Scientist: The target is purine nucleoside phosphorylase from Pseudomonadota: MQVFYTTREGGHSKDPYRGFNVGLHVGDLEQSVRQNRAQLLDCLPAGTRIAWLNQVHGTRVVPACDSADVPVSADGSWTGDTKIACAVMVADCLPVLLSDRRGSVVAAVHAGWRGLAAGVLESAVAAMKVAPQEVCAWLGPAIGRDSFEVGPEVSRAFIDNDNRADSCFRPSDNRPGHYLADLPALAEQRLRGLGLIQVQAFEACTVSEPERFFSYRRDGATGRMACLILRNP

The starting minibinder is: MSEKELEELIEDIEELGEEFIRIGGTSEELAREIIKRLEKSKNPKVRKLIRIMRMFFPFDPEAYVKELVERIKRL

Modelled complex:
């Protein structure tokens, strides 16, 4: 299998969506987004379809073929088909790419803090129907632990469920009663708790690197990067 | 771009890739170094390759080297 991510560089989009925006739902010109998506598709093997999703910050994970022509509402997809790429769009929320060691099934998951706390990764691993010890994870570009300031309701959503999550929060120096959250670490705890052995982190913050990444926390109206996973033929 | 220039570029990419893999470098870091060697070209196919190399990355730099070499052979 092959695992990919995009940055904001290049593309046809103009400010505030400059440049390689793949999100149709963010207010950008549809023509620019479709040109960018055509460029992305040209980077993939011939005959590949991309299973775009209407992401809603939930826990629904669908077969990618159900979303390959017209996007369905879900926050993850899986496939065993070598001609369908599972894809998620992000601007701070965590993309998680999954495969078994043999590459027989792949998945892509959009993990904002709500979906993560509610079990979207658990849903994705269950949908793959392989032993969790056989599943590998790649975490993509997301908001970093020095930038993700959250209220106490976010920390409670994780810690009340599993007190090990306490280690992923520290008090914010800027705002009493708020925390800095380590979203990738929260996801890694969930994945390892399911039995995954191989979890690969991504060392960047979408907020602090504006020339590489779109960030909703930083900019509000902005574009979306993609993360994709595809089986080898 | 001449056939000899393409062969030299392929050799440079393979050498840079081996170095980046050895030191734990990323696909983006490798792409940035290769773009420096290509950015003065006016060849439309090279310009298209540079556009791809700015926005689309395999997570695995070893896979990226192989992909880049294949794309360059088709220039």
């Amino acid at each position: 299998m092959q695992v990919f991510y995009t940055t904001r560089e290049g593309g046809h989009s103009k400010d505030p969506y400059r440049g390689f925006n793949v999100g149709l739902h963010v207010g950008d010109l549809e023509q620019s987004v479709r040109q960018n998506r055509a460029q992305l598709l040209d980077c993939l093997p011939a005959g590949t379809r991309i299973a775009w999703l209407n992401q809603v910050h939930g826990t629904r994970v669908v077969p990618a073929c159900d979303s390959a022509d017209v996007p369905v509402s879900a926050d993850g997809s899986w496939t065993g088909d070598t001609k369908i790429a599972c894809a998620v769009m992000v601007a701070d929320c965590l993309p998680v790419l999954l495969s078994d060691r043999r590459g027989s099934v792949v998945a892509a998951v959009h993990a904002g803090w709500r979906g993560l706390a509610a079990g979207v990764l658990e849903s994705a691993v269950a949908a793959m129907k392989v032993a969790p010890q056989e599943v590998c994870a790649w975490l993509g570009p997301a908001i970093g632990r020095d930038s993700f300031e959250v209220g106490p309701e976010v920390s409670r959503a994780f810690i009340d469920n599993d007190n090990r999550a306490d280690s992923c929060f520290r008090p914010s120096d800027n705002r009493p009663g708020h925390y800095l959250a380590d979203l990738p670490a929260l996801a890694e705890q969930r994945l390892r708790g399911l039995g995954l052995i191989q979890v690969q982190a991504f060392e960047a913050c979408t907020v602090s690197e504006p020339e590489r990444f779109f960030s909703y926390r930083r900019d509000g109206a902005t574009g979306r990067m993609a993360c994709l996973i595809l089986r080898n033929p | 771009m001449s056939e000899k220039e393409l062969e030299e570029l392929i050799e440079d990419i393979e050498e840079l890739g081996e170095e980046f893999i050895r030191i734990g470098g990323t696909s983006e870091e490798l792409a940035r170094e290769i773009i420096k060697r290509l950015e003065k070209s006016k060849n439309p196919k090279v310009r298209k390759l540079i556009r791809i190399m700015r926005m689309f990355f395999p997570f695995d730099p070893e896979a990226y080297v192989k992909e880049l070499v294949e794309r360059i052979k088709r220039l």

All structures and outcomes here come from computational predictions of the interface, not from measurements.

What does F57E/E67M do?

Colleague: Computed binding goes down sharply, and the mutant has no reliable docked position. In the starting design, binder Phe57 pairs its backbone with target Tyr5 and lies against Tyr5 and Thr7, while binder Glu67 only grazes target Cys43. A charge may suit that strand pairing poorly, though the edits are not separated.

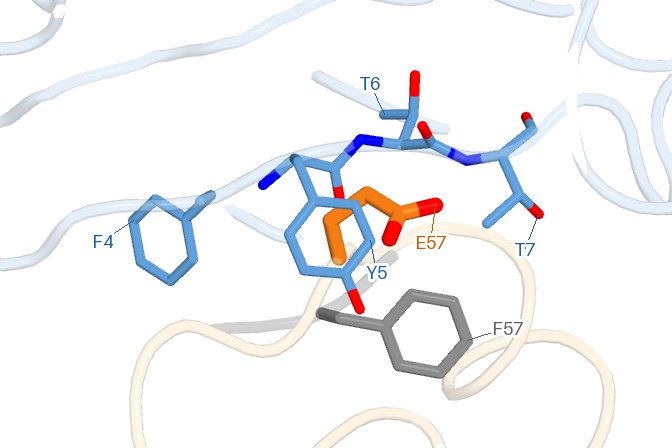
F57E is overlaid on the earlier pose near target Tyr5 and Thr7, with the old side chain gray, the new one orange and target residues blue. Here and below, any dashes link polar atoms that lie close in one sampled model; the text goes by what most predictions agree on, which may be fewer bonds.

Scientist: What about R54K/F57D?

Colleague: It ranks far lower, again without a dependable pose. Binder Arg54 originally makes a backbone hydrogen bond with target Thr7. Lysine keeps its charge, so the likelier problem is aspartate, which is charged and generally a poor strand former.

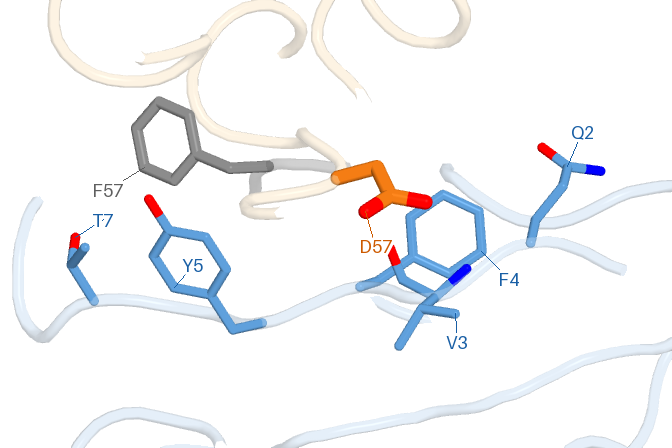
F57D is overlaid on the earlier pose beside target Phe4, Tyr5 and Thr7.

Scientist: And R54N/F59M?

Colleague: Predicted binding is much weaker, and the placement is uncertain. Binder Phe59 normally pairs its backbone with target Val3 and nestles among Phe4, Tyr5, Trp138 and Phe202. Flexible methionine may fill this aromatic pocket less well than a ring.

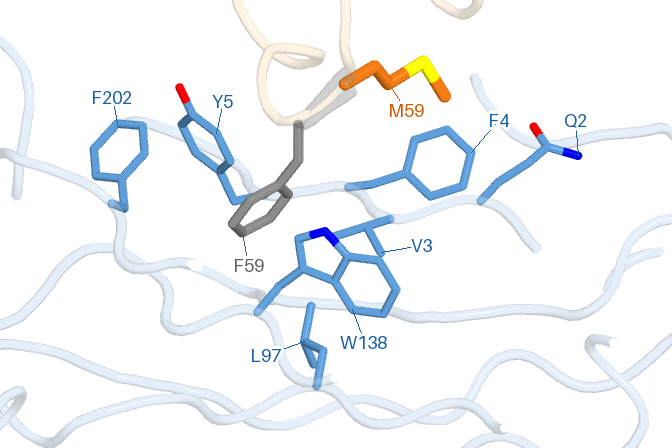
F59M is shown with target Val3, Tyr5, Trp138 and Phe202.

Scientist: How does E28T/R54Q fare?

Colleague: It underperforms badly in silico, with no trustworthy pose. Binder Glu28 starts with a hydrogen bond to target Tyr5 and a salt bridge to Arg212. Threonine cannot form that bridge, and glutamine removes the charge at binder position 54, so either could matter.

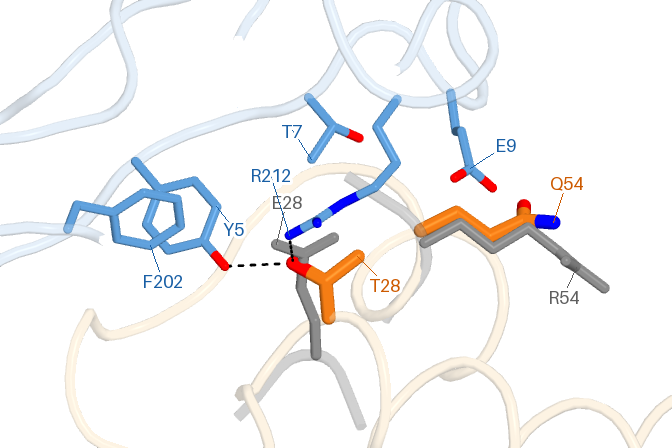
E28T/R54Q is shown near target Tyr5, Thr7, Glu9 and Arg212.

Scientist: What happens with E28F/F57K?

Colleague: The pair is expected to hurt greatly. The binder gives up both the acid facing target Arg212 and the ring against target Tyr5. The complex is too uncertain to say what the replacements touch.

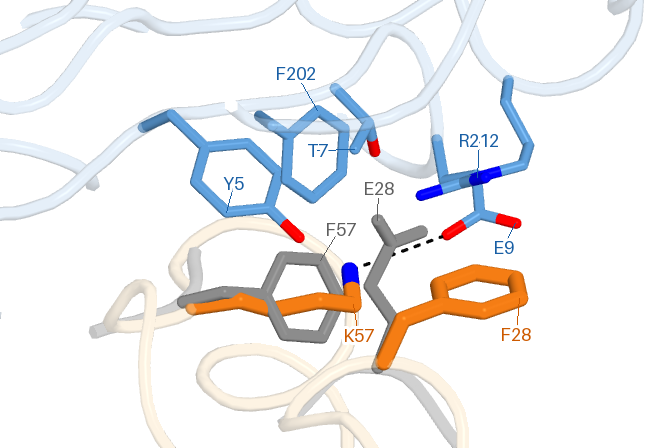
E28F/F57K is shown with target Tyr5, Phe202 and Arg212.

Scientist: And with E28V/R51E?

Colleague: Computed binding drops steeply. Binder Val28 rests against target Tyr5 and Phe202 but loses glutamate's polar bonds, while binder position 51 has no lasting contact before or after. Binder Ile52 leaves target Cys43, and new salt bridges from binder Arg32 and Arg54 to target Glu209 and Glu9 apparently do not compensate.

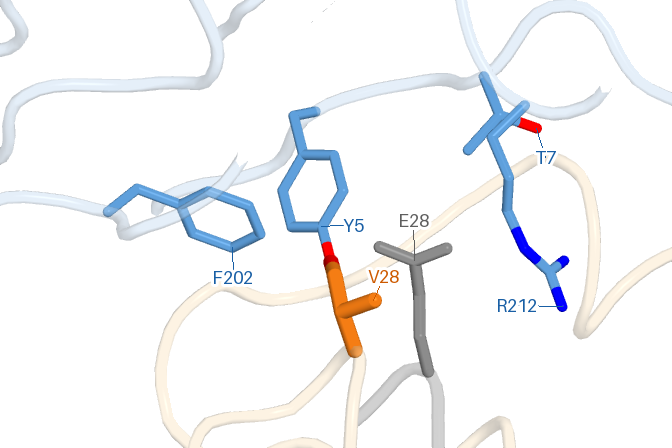
E28V is shown beside target Tyr5, Phe202 and Arg212.

Scientist: Where does E28S/F57L land?

Colleague: It ranks much lower. Binder Leu57 keeps the strand pairing and reaches target Pro141, Phe202 and Phe213, but binder Ser28 scarcely meets target Arg212. Binder Phe59 also loses its backbone bond to target Val3, suggesting that extra packing cannot make up for these lost polar bonds.

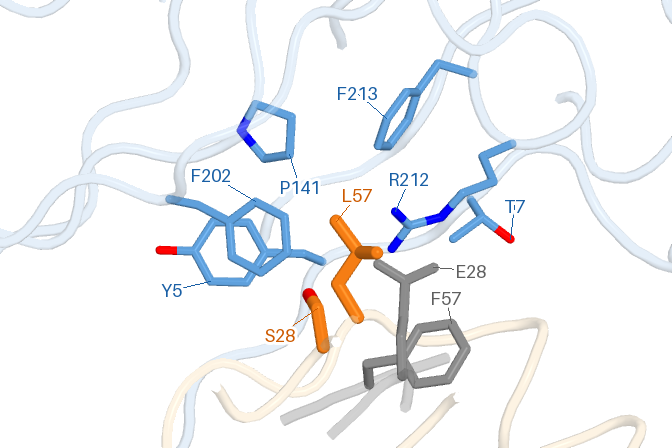
E28S/F57L is shown among target Tyr5, Pro141, Arg212 and Phe213.

Scientist: What does R54N/F59Y give?

Colleague: Much weaker predicted binding, with no settled pose. Tyrosine keeps the binder's ring but would bring a hydroxyl into the largely nonpolar pocket by target Trp138. That may be costly, although R54N, shared with an earlier losing mutant, could also be responsible.

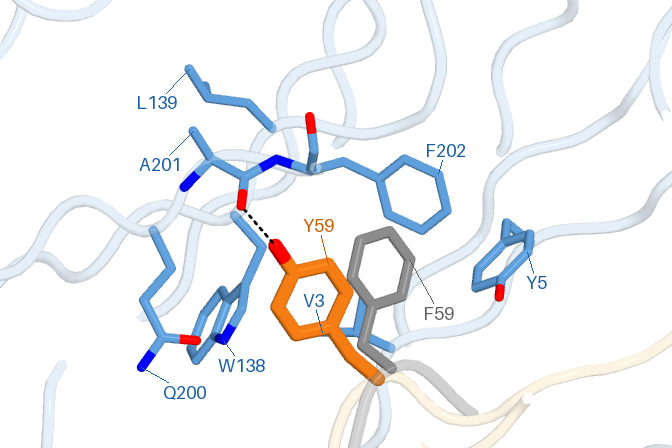
F59Y is shown with target Val3, Tyr5, Trp138 and Phe202.

Scientist: How about M55Q/F57N?

Colleague: It underperforms heavily in silico and cannot be placed reliably. Binder Met55 originally pairs its backbone with target Thr7 and touches Phe20. Both edits turn nonpolar packing residues polar, which plausibly loosens this stretch. The starting design remains the incumbent.

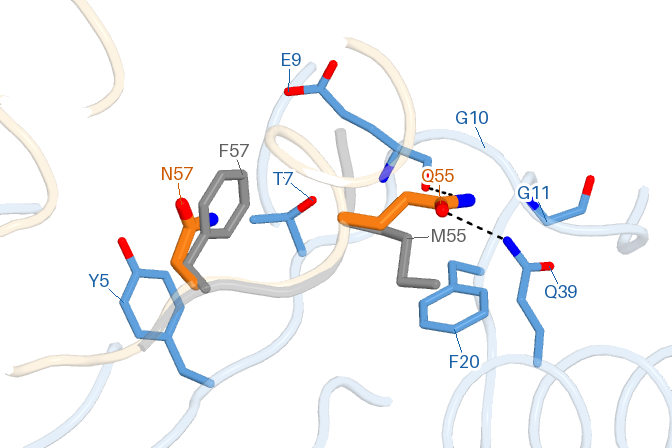
M55Q/F57N is shown near target Tyr5, Thr7 and Phe20.

Scientist: And E28Y/E67H?

Colleague: Computed binding goes up, and both edits carry forward in a new incumbent. Binder Tyr28 gives up the contacts with target Tyr5 and trades the Arg212 salt bridge for packing, an arrangement that often suits a ring beside arginine. Binder His67 still only brushes target Cys43. Elsewhere, binder Arg71 shifts from target Cys43 to Asp42, adding a salt bridge, and binder Met55 reaches target Gln39. Neither edit can take sole credit.

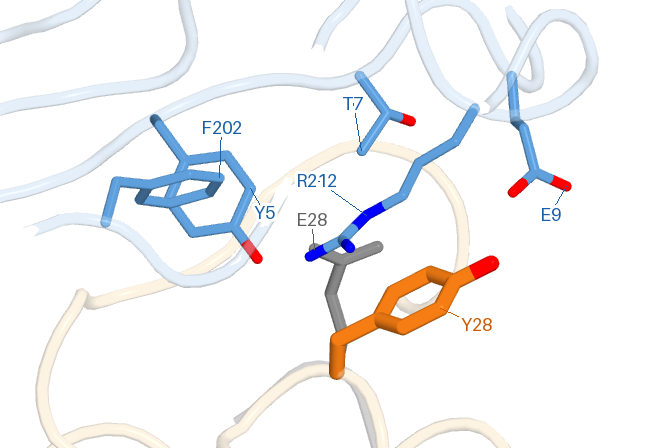
E28Y is shown beside target Tyr5, Glu9 and Arg212.

Scientist: What does I52K/F59M do to this incumbent?

Colleague: It is expected to hurt a great deal. Binder Met59 keeps the backbone bond to target Val3 but loses Phe4, Leu97, Leu139, Gly140 and Phe202, consistent with an underfilled pocket. Binder Lys52 hardly reaches target Cys43, where isoleucine packed, and binder Arg71 releases target Asp42.

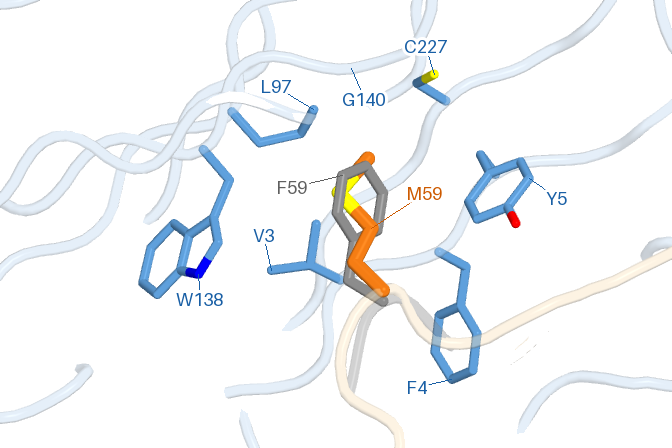
F59M is shown among target Val3, Phe4, Leu97 and Trp138.

Scientist: What about I52K/F57V?

Colleague: This mutant ranks far lower. Binder Val57 keeps its backbone bond and packing with target Tyr5 but no longer touches Thr7. Binder Lys52 still meets target Cys43, while binder Arg71 loses its salt bridge to target Asp42. These modest changes do not fully explain so large a fall.

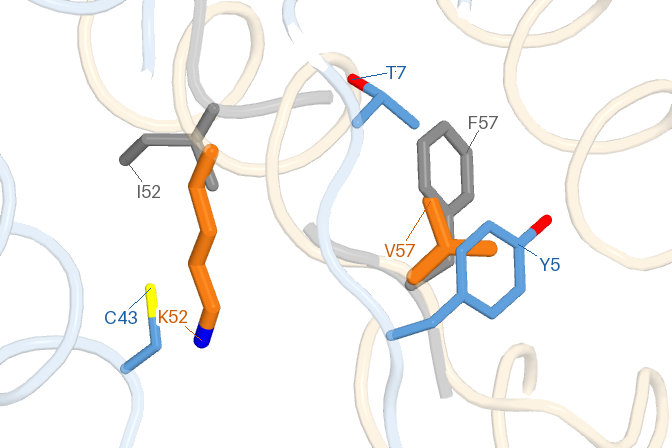
I52K/F57V is shown with target Tyr5, Thr7 and Cys43.

Scientist: How does R54Y/M55T compare?

Colleague: Predicted binding is far weaker. Binder Tyr54 retains arginine's contacts with target Thr7 and Glu9. Binder Thr55 keeps target Thr7 and Phe20, loses Gln39 and adds a hydrogen bond to the Glu9 backbone. Removing a positive charge near that glutamate may matter, but the contacts offer no clear explanation.

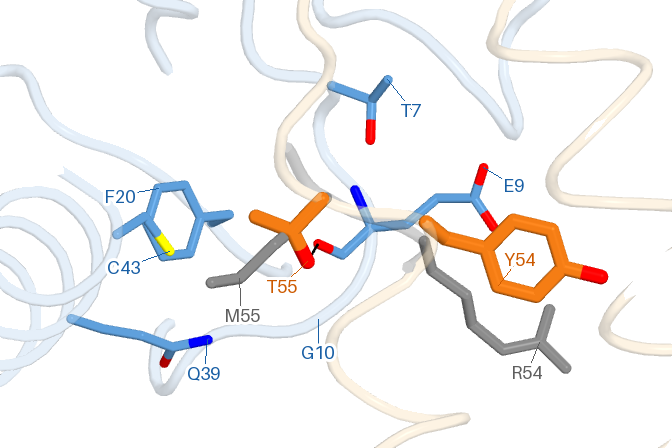
R54Y/M55T is shown near target Thr7, Glu9, Phe20 and Gln39.

Scientist: And P58A/F59D?

Colleague: Computed binding goes down a long way. Binder Ala58 touches target Phe4 as proline did. Binder Asp59 holds on to target Val3 and hydrogen-bonds to Trp138, but abandons most of the ring's packing. A small charged group is probably a poor trade in such an oily pocket.

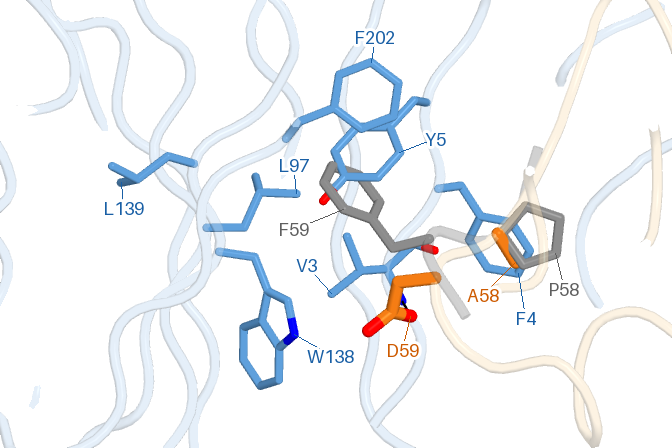
P58A/F59D is shown with target Val3, Phe4, Leu97 and Trp138.

Scientist: What comes of M55P/F57V?

Colleague: It outperforms the incumbent in silico and replaces it. Binder Pro55 loses methionine's contact with target Gln39 but keeps Phe20 and the backbone bond to Thr7, presumably through its carbonyl, since proline has no amide hydrogen. Binder Val57 stays paired with target Tyr5 and leaves Thr7. Binder Tyr28 now lies against target Thr7 and Glu9, and binder Ile52 gains a backbone bond to target Gln39, although binder Arg54, Phe56 and Pro58 lose contacts with target Thr7, Leu44 and Phe4, respectively.

Proline may stiffen the loop leading into the strand, and valine favors strands. Yet F57V also appears in a losing mutant with I52K, so the accompanying edit seems to matter.

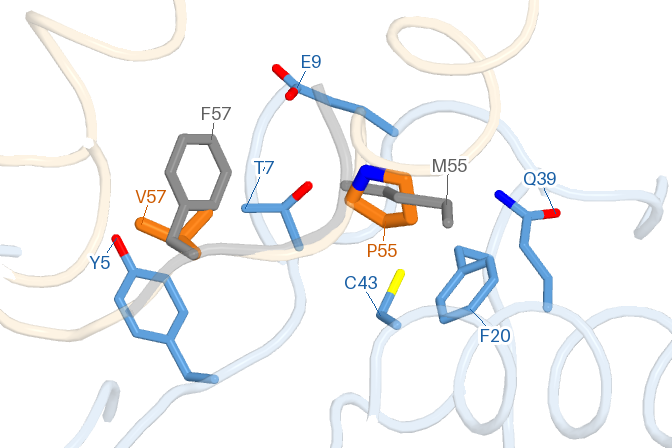
M55P/F57V is shown beside target Tyr5, Thr7, Phe20 and Gln39.

Scientist: How does F56L/R71L do?

Colleague: It ranks lower. Binder Leu56 touches target Phe4 and Cys43 like the larger phenylalanine. Binder Leu71 exchanges arginine's hydrogen bond and salt bridge with target Asp42 for packing against Cys43. Either the lost polar bonds or the lost ring could account for the decline.

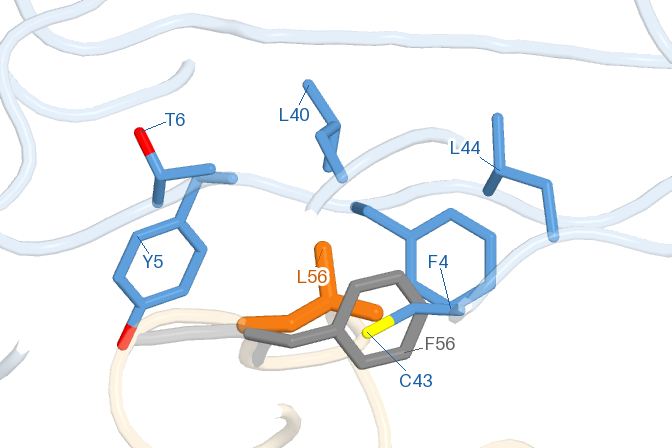
F56L is shown among target Phe4, Leu40, Cys43 and Leu44.

Scientist: And I52K/F59M on the present incumbent?

Colleague: Predicted binding is weaker. Binder Lys52 keeps the backbone bond to target Gln39 and gains a salt bridge with Asp42. However, binder Met59 again loses target Phe4, Leu97, Leu139 and Gly140, and binder Tyr28 stops packing against target Thr7 and Glu9. The added charge pair apparently cannot repay that loss.

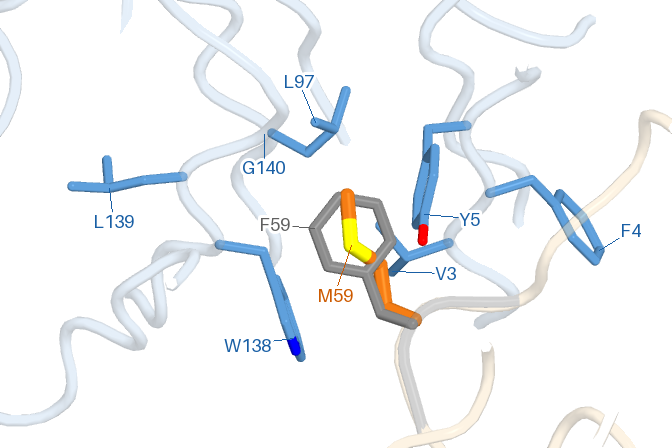
F59M is shown with target Phe4, Leu97, Trp138 and Leu139.

Scientist: Which design is best overall?

Colleague: The one carrying E28Y/M55P/F57V/E67H, which ranks far higher than the start and has a confidently predicted interface: MSEKELEELIEDIEELGEEFIRIGGTSYELAREIIKRLEKSKNPKVRKLIRIMRPFVPFDPEAYVKHLVERIKRL

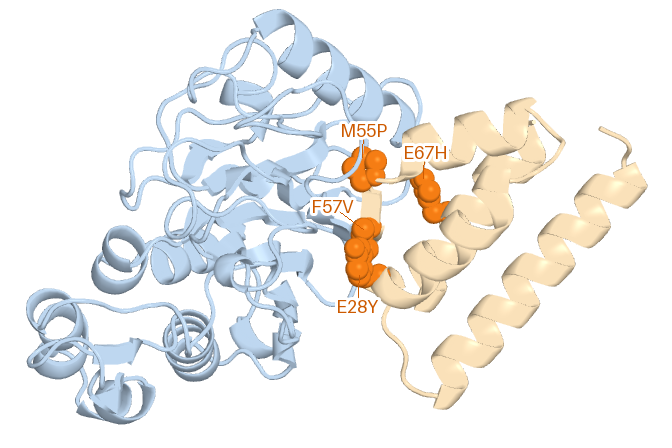
The whole final complex shows the target in pale blue and the binder in pale orange, with side chains that differ from the start as orange spheres.

Scientist: What does this target want from a binder?

Colleague: The predictions favor backbone pairing from binder positions 55, 57 and 59 to target Thr7, Tyr5 and Val3, backed by nonpolar side chains. Proline at 55 and valine at 57 work well together, Phe56 covers target Phe4 and Cys43, and binder Phe59 fills the pocket by target Leu97 and Trp138. Around this core, they favor binder Tyr28 against target Thr7, Glu9 and Arg212, binder Arg32 and Arg54 near target Glu9, and binder His67 and Arg71 bonding to target Cys43 and Asp42.

Because the edits come in pairs, preferences at single positions remain inferences. Still, the predictions argue against polar or charged side chains at binder position 57, lysine at 52 and replacing Arg54, and against exchanging Phe59 for methionine, tyrosine or aspartate.